Engineer: The target is a DUF1902 domain-containing protein from Oxalicibacterium.

Target sequence: MFIPKISIERLSPGLYGWQVSCSEEVMDRDAGDTSIADCLDHAVDVIPPNVALVEIVYCDAHMATMPVNAVRDKAMEVARQIKSLHSALVETA

Starting minibinder: MEEEIIVELVEGDKERPVNPKELTEEELEKLRKVVAVLAESVMRWFLEDVEKKPGEKVITETFTYYSKIGDKTFLIRITLTARREQ

A model of the two together, with the target as the first chain:
């Protein structure tokens, strides 16, 4: 079973790009979204309905692997988690 | 309100309890921070879900995450239960 990856990059403040890949093969990508939540909403539509888990990478750092349905149902909340996880994991003193 | 947090180390296809002595101080600090972030956010989320179900006596939700820290992967499972008086 493959776990797809949603990769989100902040291109500048308020501007984001996303990519969905599986086993390093890109399935789809786009840019121009203005929030992490919008990236998640668009990226999750690329994931087939029978896939249970998705890995989320933000700015080249692993954030978490979680149920795809959590992303579909609560993209805003997941986006908030991603920013908090990034702060906790990457911005250490 | 009841909260249960289970953190296990993922080894291949299996999960086992974490022995803190297996972790570096950096790994342990990051794990604690990740768990704190997840627990705080799912609690907020859960309380909203409870507000949407005013007629139910018992509401239980389980939130499951995998987190990579260093070269290790952790399963973090948070179970929240709310009970109402009749």
């Amino acid at each position: 079973m493959f776990i797809p990856k949603i990769s989100i990059e902040r291109l500048s403040p308020g501007l984001y790009g996303w990519q969905v890949s599986c086993s390093e093969e890109v399935m789809d990508r786009d840019a121009g979204d203005t929030s992490i939540a919008d990236c998640l909403d668009h990226a999750v539509d690329v994931i087939p309905p029978n896939v249970a888990l998705v890995e989320i990478v933000y700015c080249d750092a692993h954030m978490a692997t979680m149920p795809v349905n959590a992303v579909r149902d609560k993209a805003m909340e997941v986006a908030r988690q991603i920013k908090s996880l990034h702060s906790a994991l990457v911005e250490t003193a | 309100m009841e909260e249960e947090i289970i953190v296990e180390l993922v080894e291949g296809d299996k999960e086992r309890p974490v022995n803190p002595k297996e972790l570096t101080e950096e790994e342990l600090e990051k794990l604690r921070k990740v768990v704190a972030v997840l627990a705080e956010s799912v609690m907020r989320w859960f309380l909203e879900d409870v507000e949407k179900k005013p007629g139910e006596k018992v509401i239980t939700e389980t939130f499951t995450y995998y987190s990579k820290i260093g070269d290790k992967t952790f399963l973090i499972r948070i179970t929240l239960t709310a009970r109402r008086e009749q």

Analyst: Every structure and binding outcome here is a prediction from modeled complexes, not a measurement.

Engineer: What does p.Glu48Tyr + p.Tyr65Thr do to the starting binder?

Analyst: Predicted affinity is far lower, with no reliable binding arrangement. Glu48, in the binder's first helix, sits near the target's like-charged Glu77. Tyr65, in its third strand, rests against target Met66 and Gln81 and hydrogen-bonds to Gln81. Threonine probably cannot reach as far, but the edits' effects are not separated.

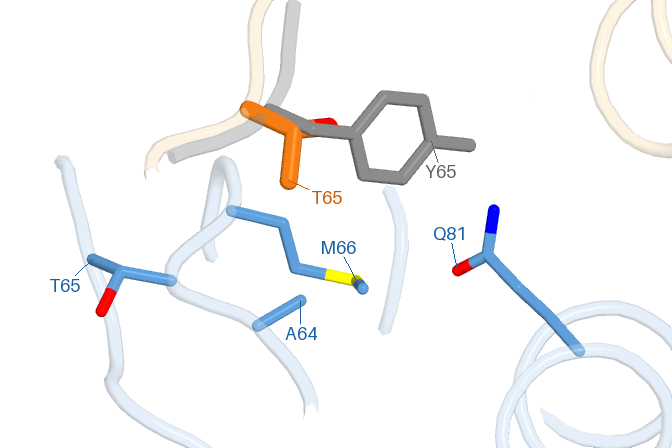
The p.Tyr65Thr site with target Ala64, Thr65, Met66 and Gln81; close-ups show old side chains gray, new ones orange and target residues blue. The close-ups each come from a single predicted structure, whose polar contacts are dashed; the description keeps to bonds found in a majority of the models.

Engineer: And p.Ser41Thr, in the first helix?

Analyst: Computed binding drops sharply, and the complex becomes uncertain. Ser41 lies against target Gln81 and hydrogen-bonds to it. Threonine keeps a hydroxyl, so its extra methyl may crowd the site or suit the helix less well.

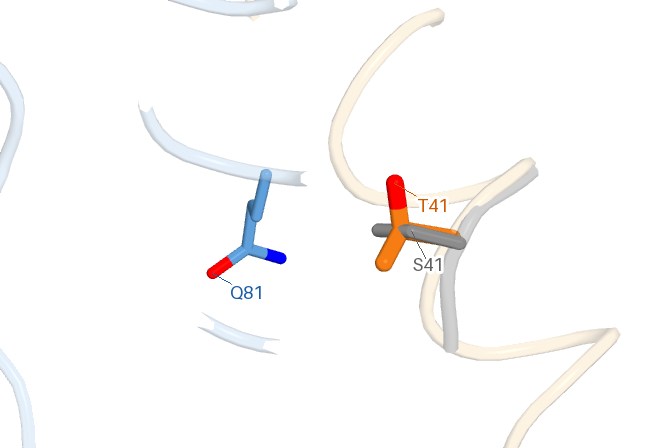
The p.Ser41Thr edit beside target Gln81.

Engineer: How does p.Tyr66Phe fare?

Analyst: It comes out ahead in the prediction and becomes the parent. Both rings lie against target Thr65, and the backbone hydrogen bond joining the two strands persists. The tyrosine hydroxyl appears dispensable, though these unchanged contacts do not explain the gain.

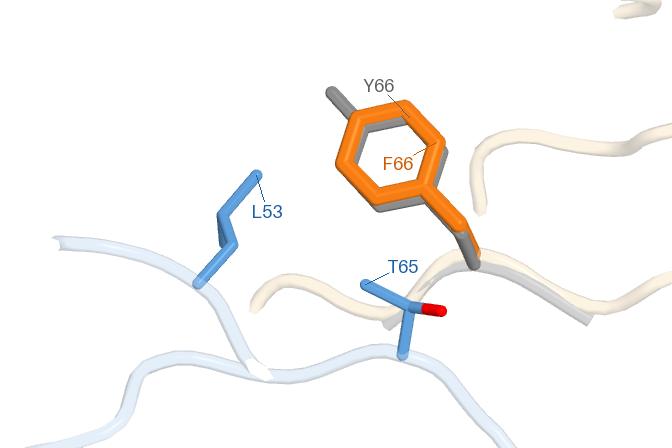
The p.Tyr66Phe edit with target Leu53 and Thr65.

Engineer: What about p.Lys33Arg + p.Ser41Thr?

Analyst: The candidate falls far behind in the prediction, with no dependable placement on the target. The parent's Lys33, in the first helix, leans on target Ala88. Thr41 is already damaging by itself, so this says little about arginine.

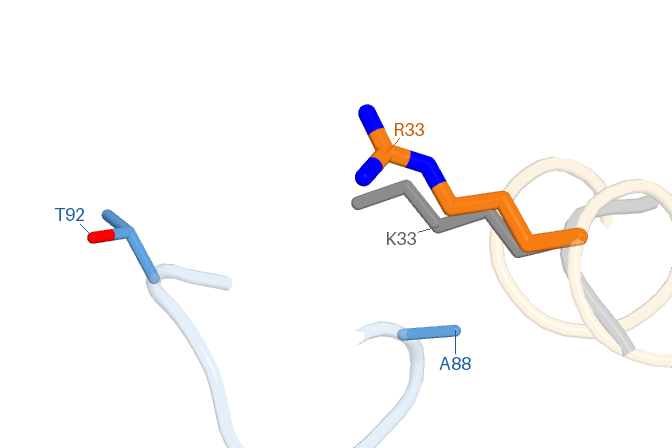
The p.Lys33Arg edit, overlaid on the parent's pose, with target Ala88 and Thr92.

Engineer: What happens with p.Phe66Leu + p.Lys68Gln?

Analyst: Computed binding goes down. Leu66 keeps the backbone bond and contact with target Thr65. Farther along the strand, Gln68 still touches target His62 and keeps the backbone hydrogen bond there, but lacks the parent's salt bridge from Lys68 to target Glu55. Losing the charge, the ring or both could be responsible.

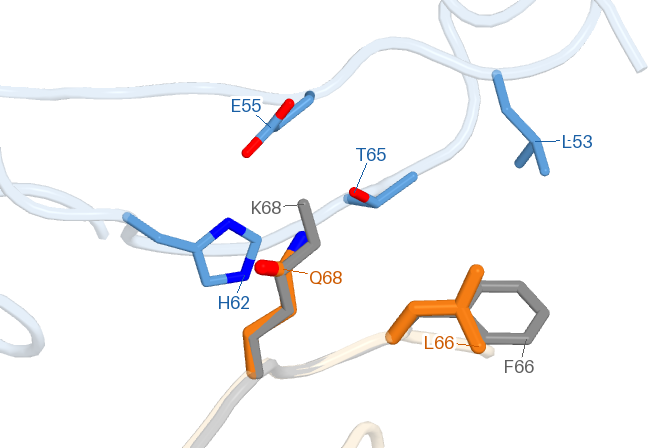
The p.Phe66Leu + p.Lys68Gln edits with target Leu53, Glu55, His62 and Thr65.

Engineer: And p.Trp45Phe?

Analyst: Predicted affinity is lower. Trp45, in the first helix, spreads across target Lys74, Glu77 and Val78, whereas phenylalanine meets Glu77 and Gln81. The smaller ring seems to cover less of the greasy surface formed by Val78 and the lysine's stem.

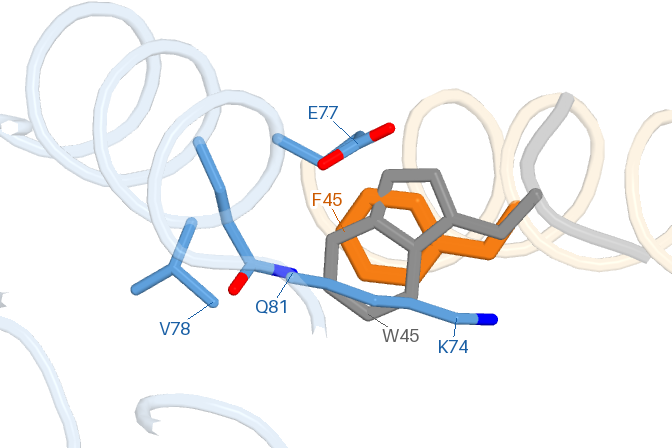
The p.Trp45Phe edit with target Lys74, Glu77, Val78 and Gln81.

Engineer: How does p.Tyr65Lys compare with the parent?

Analyst: It is far behind in the prediction and has no convincing docked arrangement. Lysine is long and can donate hydrogen bonds, but its flexible, charged chain is probably a poor substitute for a flat ring against target Met66 and Gln81.

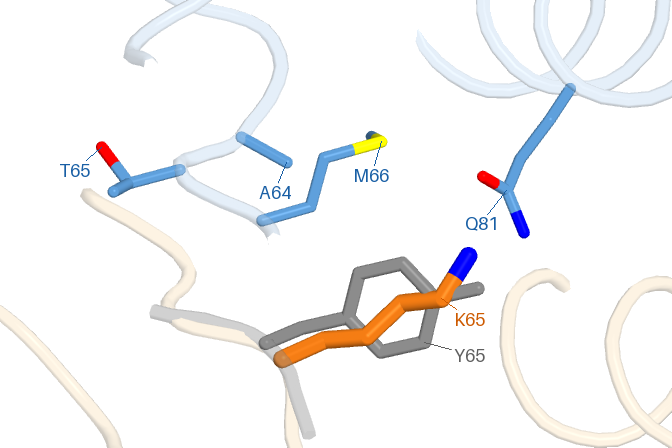
The p.Tyr65Lys edit, overlaid on the parent's pose, with target Ala64, Thr65, Met66 and Gln81.

Engineer: What does the charge reversal p.Lys33Glu do?

Analyst: Computed binding goes down steeply. Glu33 trades contact with target Ala88 for a hydrogen bond to Thr92. Elsewhere, binder Lys30 leaves target Leu89, and binder Ser41 loses its hydrogen bond to Gln81. A negative charge near target Glu91 may unsettle the helix's seating.

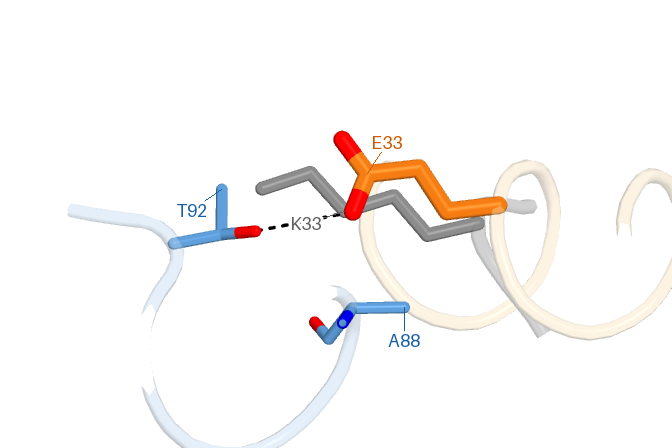
The p.Lys33Glu edit with target Ala88 and Thr92.

Engineer: And p.Val37Tyr + p.Trp45Lys?

Analyst: Predicted affinity is much lower, and the binder's position is unresolved. Val37, in the first helix, nestles against target Ser84 and Leu85, where tyrosine may be too bulky. Lys45 replaces a broad ring with a positive charge near target Lys74. Either could do the damage.

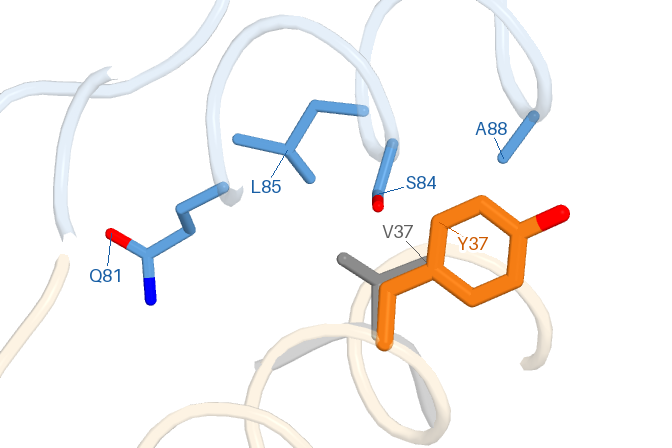
The p.Val37Tyr edit, overlaid on the parent's pose, with target Gln81, Ser84, Leu85 and Ala88.

Engineer: What about p.Tyr65Leu?

Analyst: This comes out far behind in the prediction, with no trustworthy complex. Leucine is hydrophobic enough for target Met66 but cannot hydrogen-bond to Gln81. Taken with threonine and lysine, this suggests the site needs tyrosine's combination of ring, reach and hydroxyl.

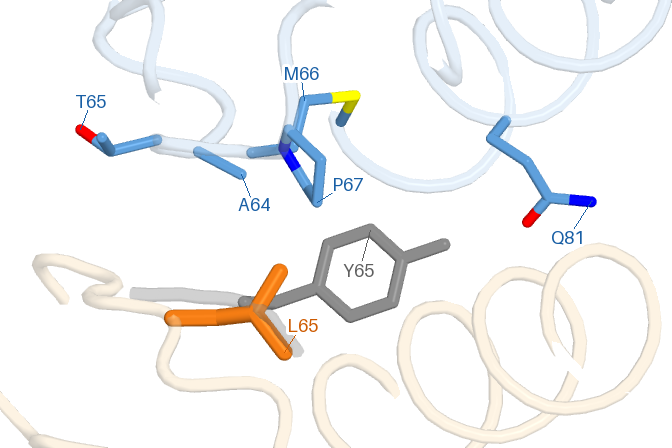
The p.Tyr65Leu edit with target Ala64, Thr65, Met66, Pro67 and Gln81.

Engineer: How does p.Glu25Pro turn out?

Analyst: Computed binding is essentially unchanged, and the parent stays. Neither residue makes lasting contact with the target. Position 25 is near the start of the first helix, where proline is often tolerated.

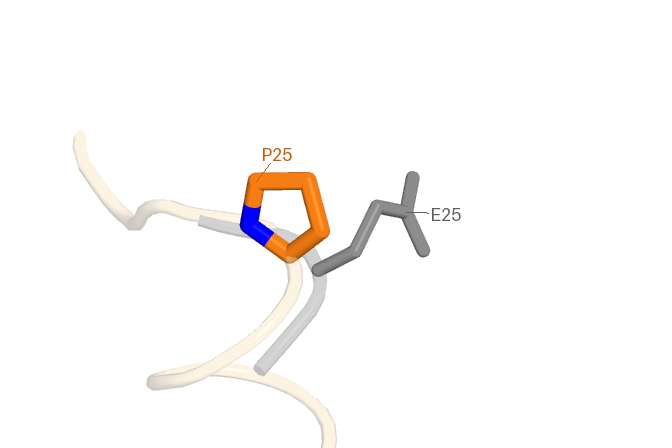
The p.Glu25Pro edit, with no target residue close enough to draw.

Engineer: And p.Leu38Ala?

Analyst: Predicted affinity falls a long way, and no clear binding mode emerges. Leu38 presses on target Leu85 alongside binder Val34 and Val37. Alanine suits a helix, but probably leaves a hole in this hydrophobic cluster.

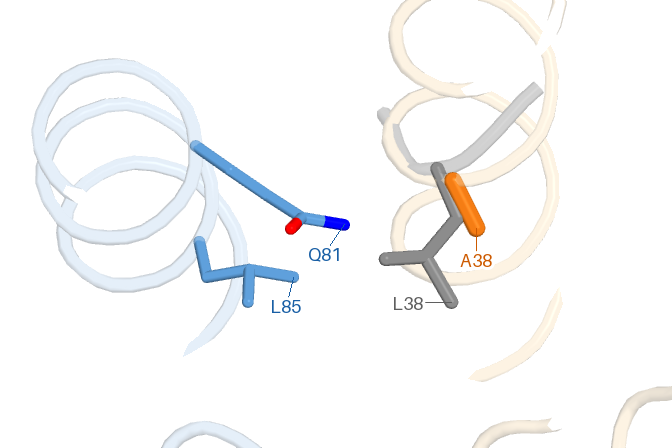
The p.Leu38Ala edit with target Gln81 and Leu85.

Engineer: What comes of p.Lys33Ser?

Analyst: The candidate is behind in the prediction. Serine only grazes target Ala88, and the hydrogen bond from binder Ser41 to Gln81 disappears. Lysine's long stem may help seat the helix.

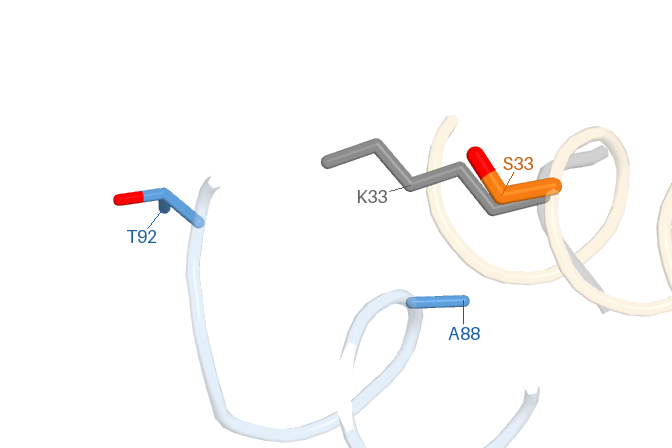
The p.Lys33Ser edit with target Ala88 and Thr92.

Engineer: What about p.Glu26Lys + p.Lys30Leu, both in the first helix?

Analyst: Predicted affinity is higher, and this becomes the parent. Glu26 only brushes target Ala93, and Lys26 just skims Thr92 and Ala93. Where Lys30 touches target Leu89, Leu30 fits against Ala88, Leu89 and Thr92. Binder Glu29 and Lys33 now reach Thr92, and Lys33 forms a salt bridge with target Glu91, while binder Val34 loses Leu89. Leucine on this largely nonpolar patch is a plausible cause, but neither edit is isolated.

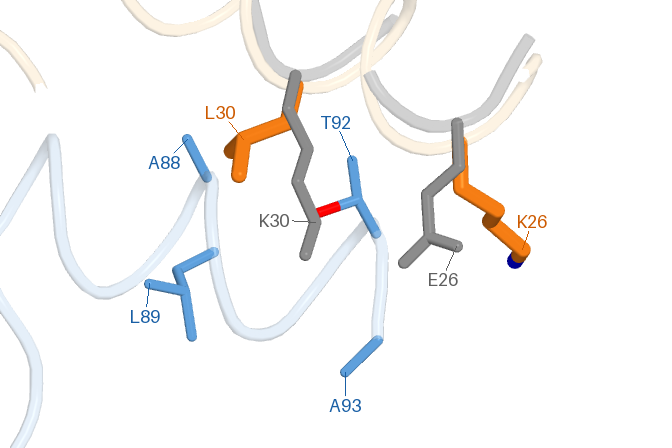
The p.Glu26Lys + p.Lys30Leu edits with target Ala88, Leu89, Thr92 and Ala93.

Engineer: And p.Trp45Phe + p.Thr64Pro?

Analyst: The prediction is about level with the parent, so neither edit is kept. Phe45 gives up target Val78, keeps Lys74 with an added backbone hydrogen bond, and meets Glu77 and Gln81. In the third strand, Thr64 hardly reaches target Thr65, Met66 and Pro67, whereas Pro64 settles against Pro67. Binder Glu48 also no longer sits close to Glu77. These changes may offset the smaller ring, although the parent differs from the one used for p.Trp45Phe alone.

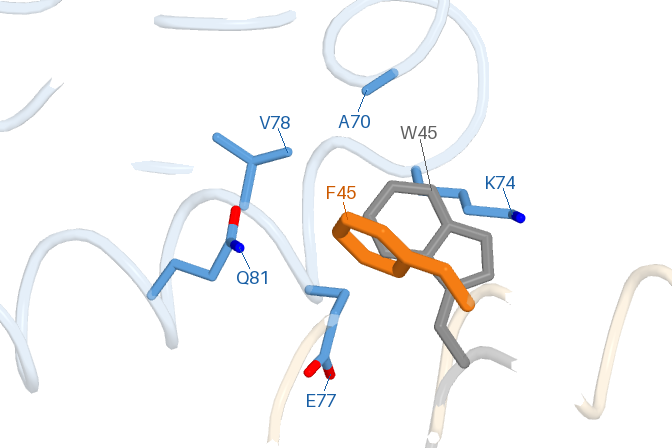
The p.Trp45Phe edit with target Ala70, Lys74, Glu77, Val78 and Gln81.

Engineer: How does p.Lys33Tyr + p.Lys68Arg do?

Analyst: Computed binding goes down. Tyr33 keeps target Thr92 but loses Ala88 and the salt bridge to Glu91. Arg68 preserves lysine's interactions with target Glu55 and His62. That points toward position 33, without clearing arginine.

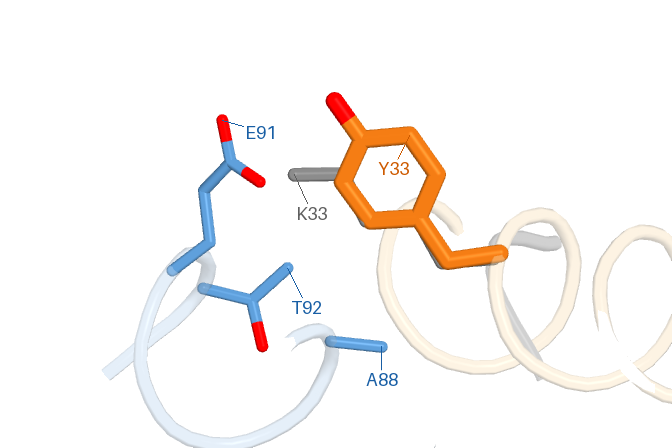
The p.Lys33Tyr edit with target Ala88, Glu91 and Thr92.

Engineer: And p.Phe66Leu + p.Lys68Ile?

Analyst: It comes out behind in the prediction. The contacts and backbone bonds with target Thr65 and His62 survive, but isoleucine cannot form the salt bridge to Glu55. As with glutamine at 68, the lost charge cannot be separated from the lost ring at 66.

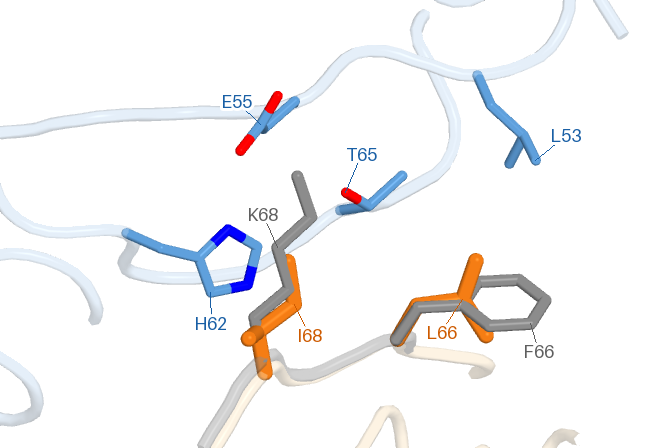
The p.Phe66Leu + p.Lys68Ile edits with target Leu53, Glu55, His62 and Thr65.

Engineer: Which design is best overall?

Analyst: The one carrying p.Glu26Lys + p.Lys30Leu + p.Tyr66Phe. Its predicted affinity is far higher than the starting binder's, and its interface is modeled with confidence.

Final sequence: MEEEIIVELVEGDKERPVNPKELTEKELELLRKVVAVLAESVMRWFLEDVEKKPGEKVITETFTYFSKIGDKTFLIRITLTARREQ

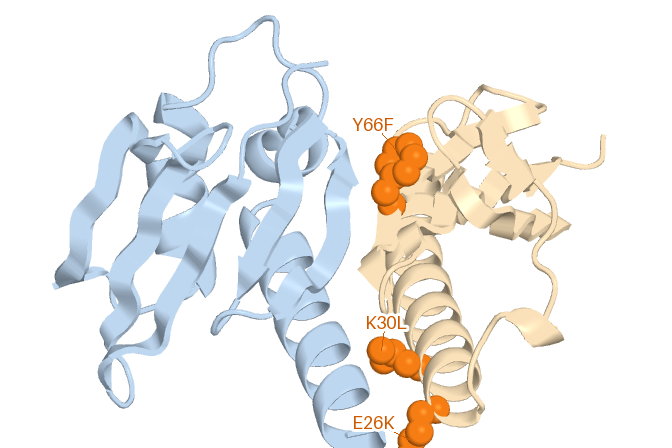
The whole final complex, with the target pale blue, the binder pale orange and side chains that differ from the start as orange spheres.

Engineer: What does this target want from a binder?

Analyst: The predictions favor a helix laid along the target's helix and a strand paired with its strand. On the binder's helix, they favor hydrophobic Val34, Val37 and Leu38 around target Leu85, small polar Ser41 at Gln81, and broad Trp45 over Lys74 and Val78, with binder Asp49 pairing with Lys74. Toward the target's tail, they favor Leu30 against Ala88, Leu89 and Thr92, seen only together with Lys26, and long, positive Lys33 beside Glu91.

On the binder's strand, they favor Tyr65 spanning target Met66 and Gln81, Phe66 against Thr65, and probably a positive charge at 68 facing Glu55. They argue against replacing Tyr65, shrinking Leu38, putting threonine at 41, or making position 33 short or acidic.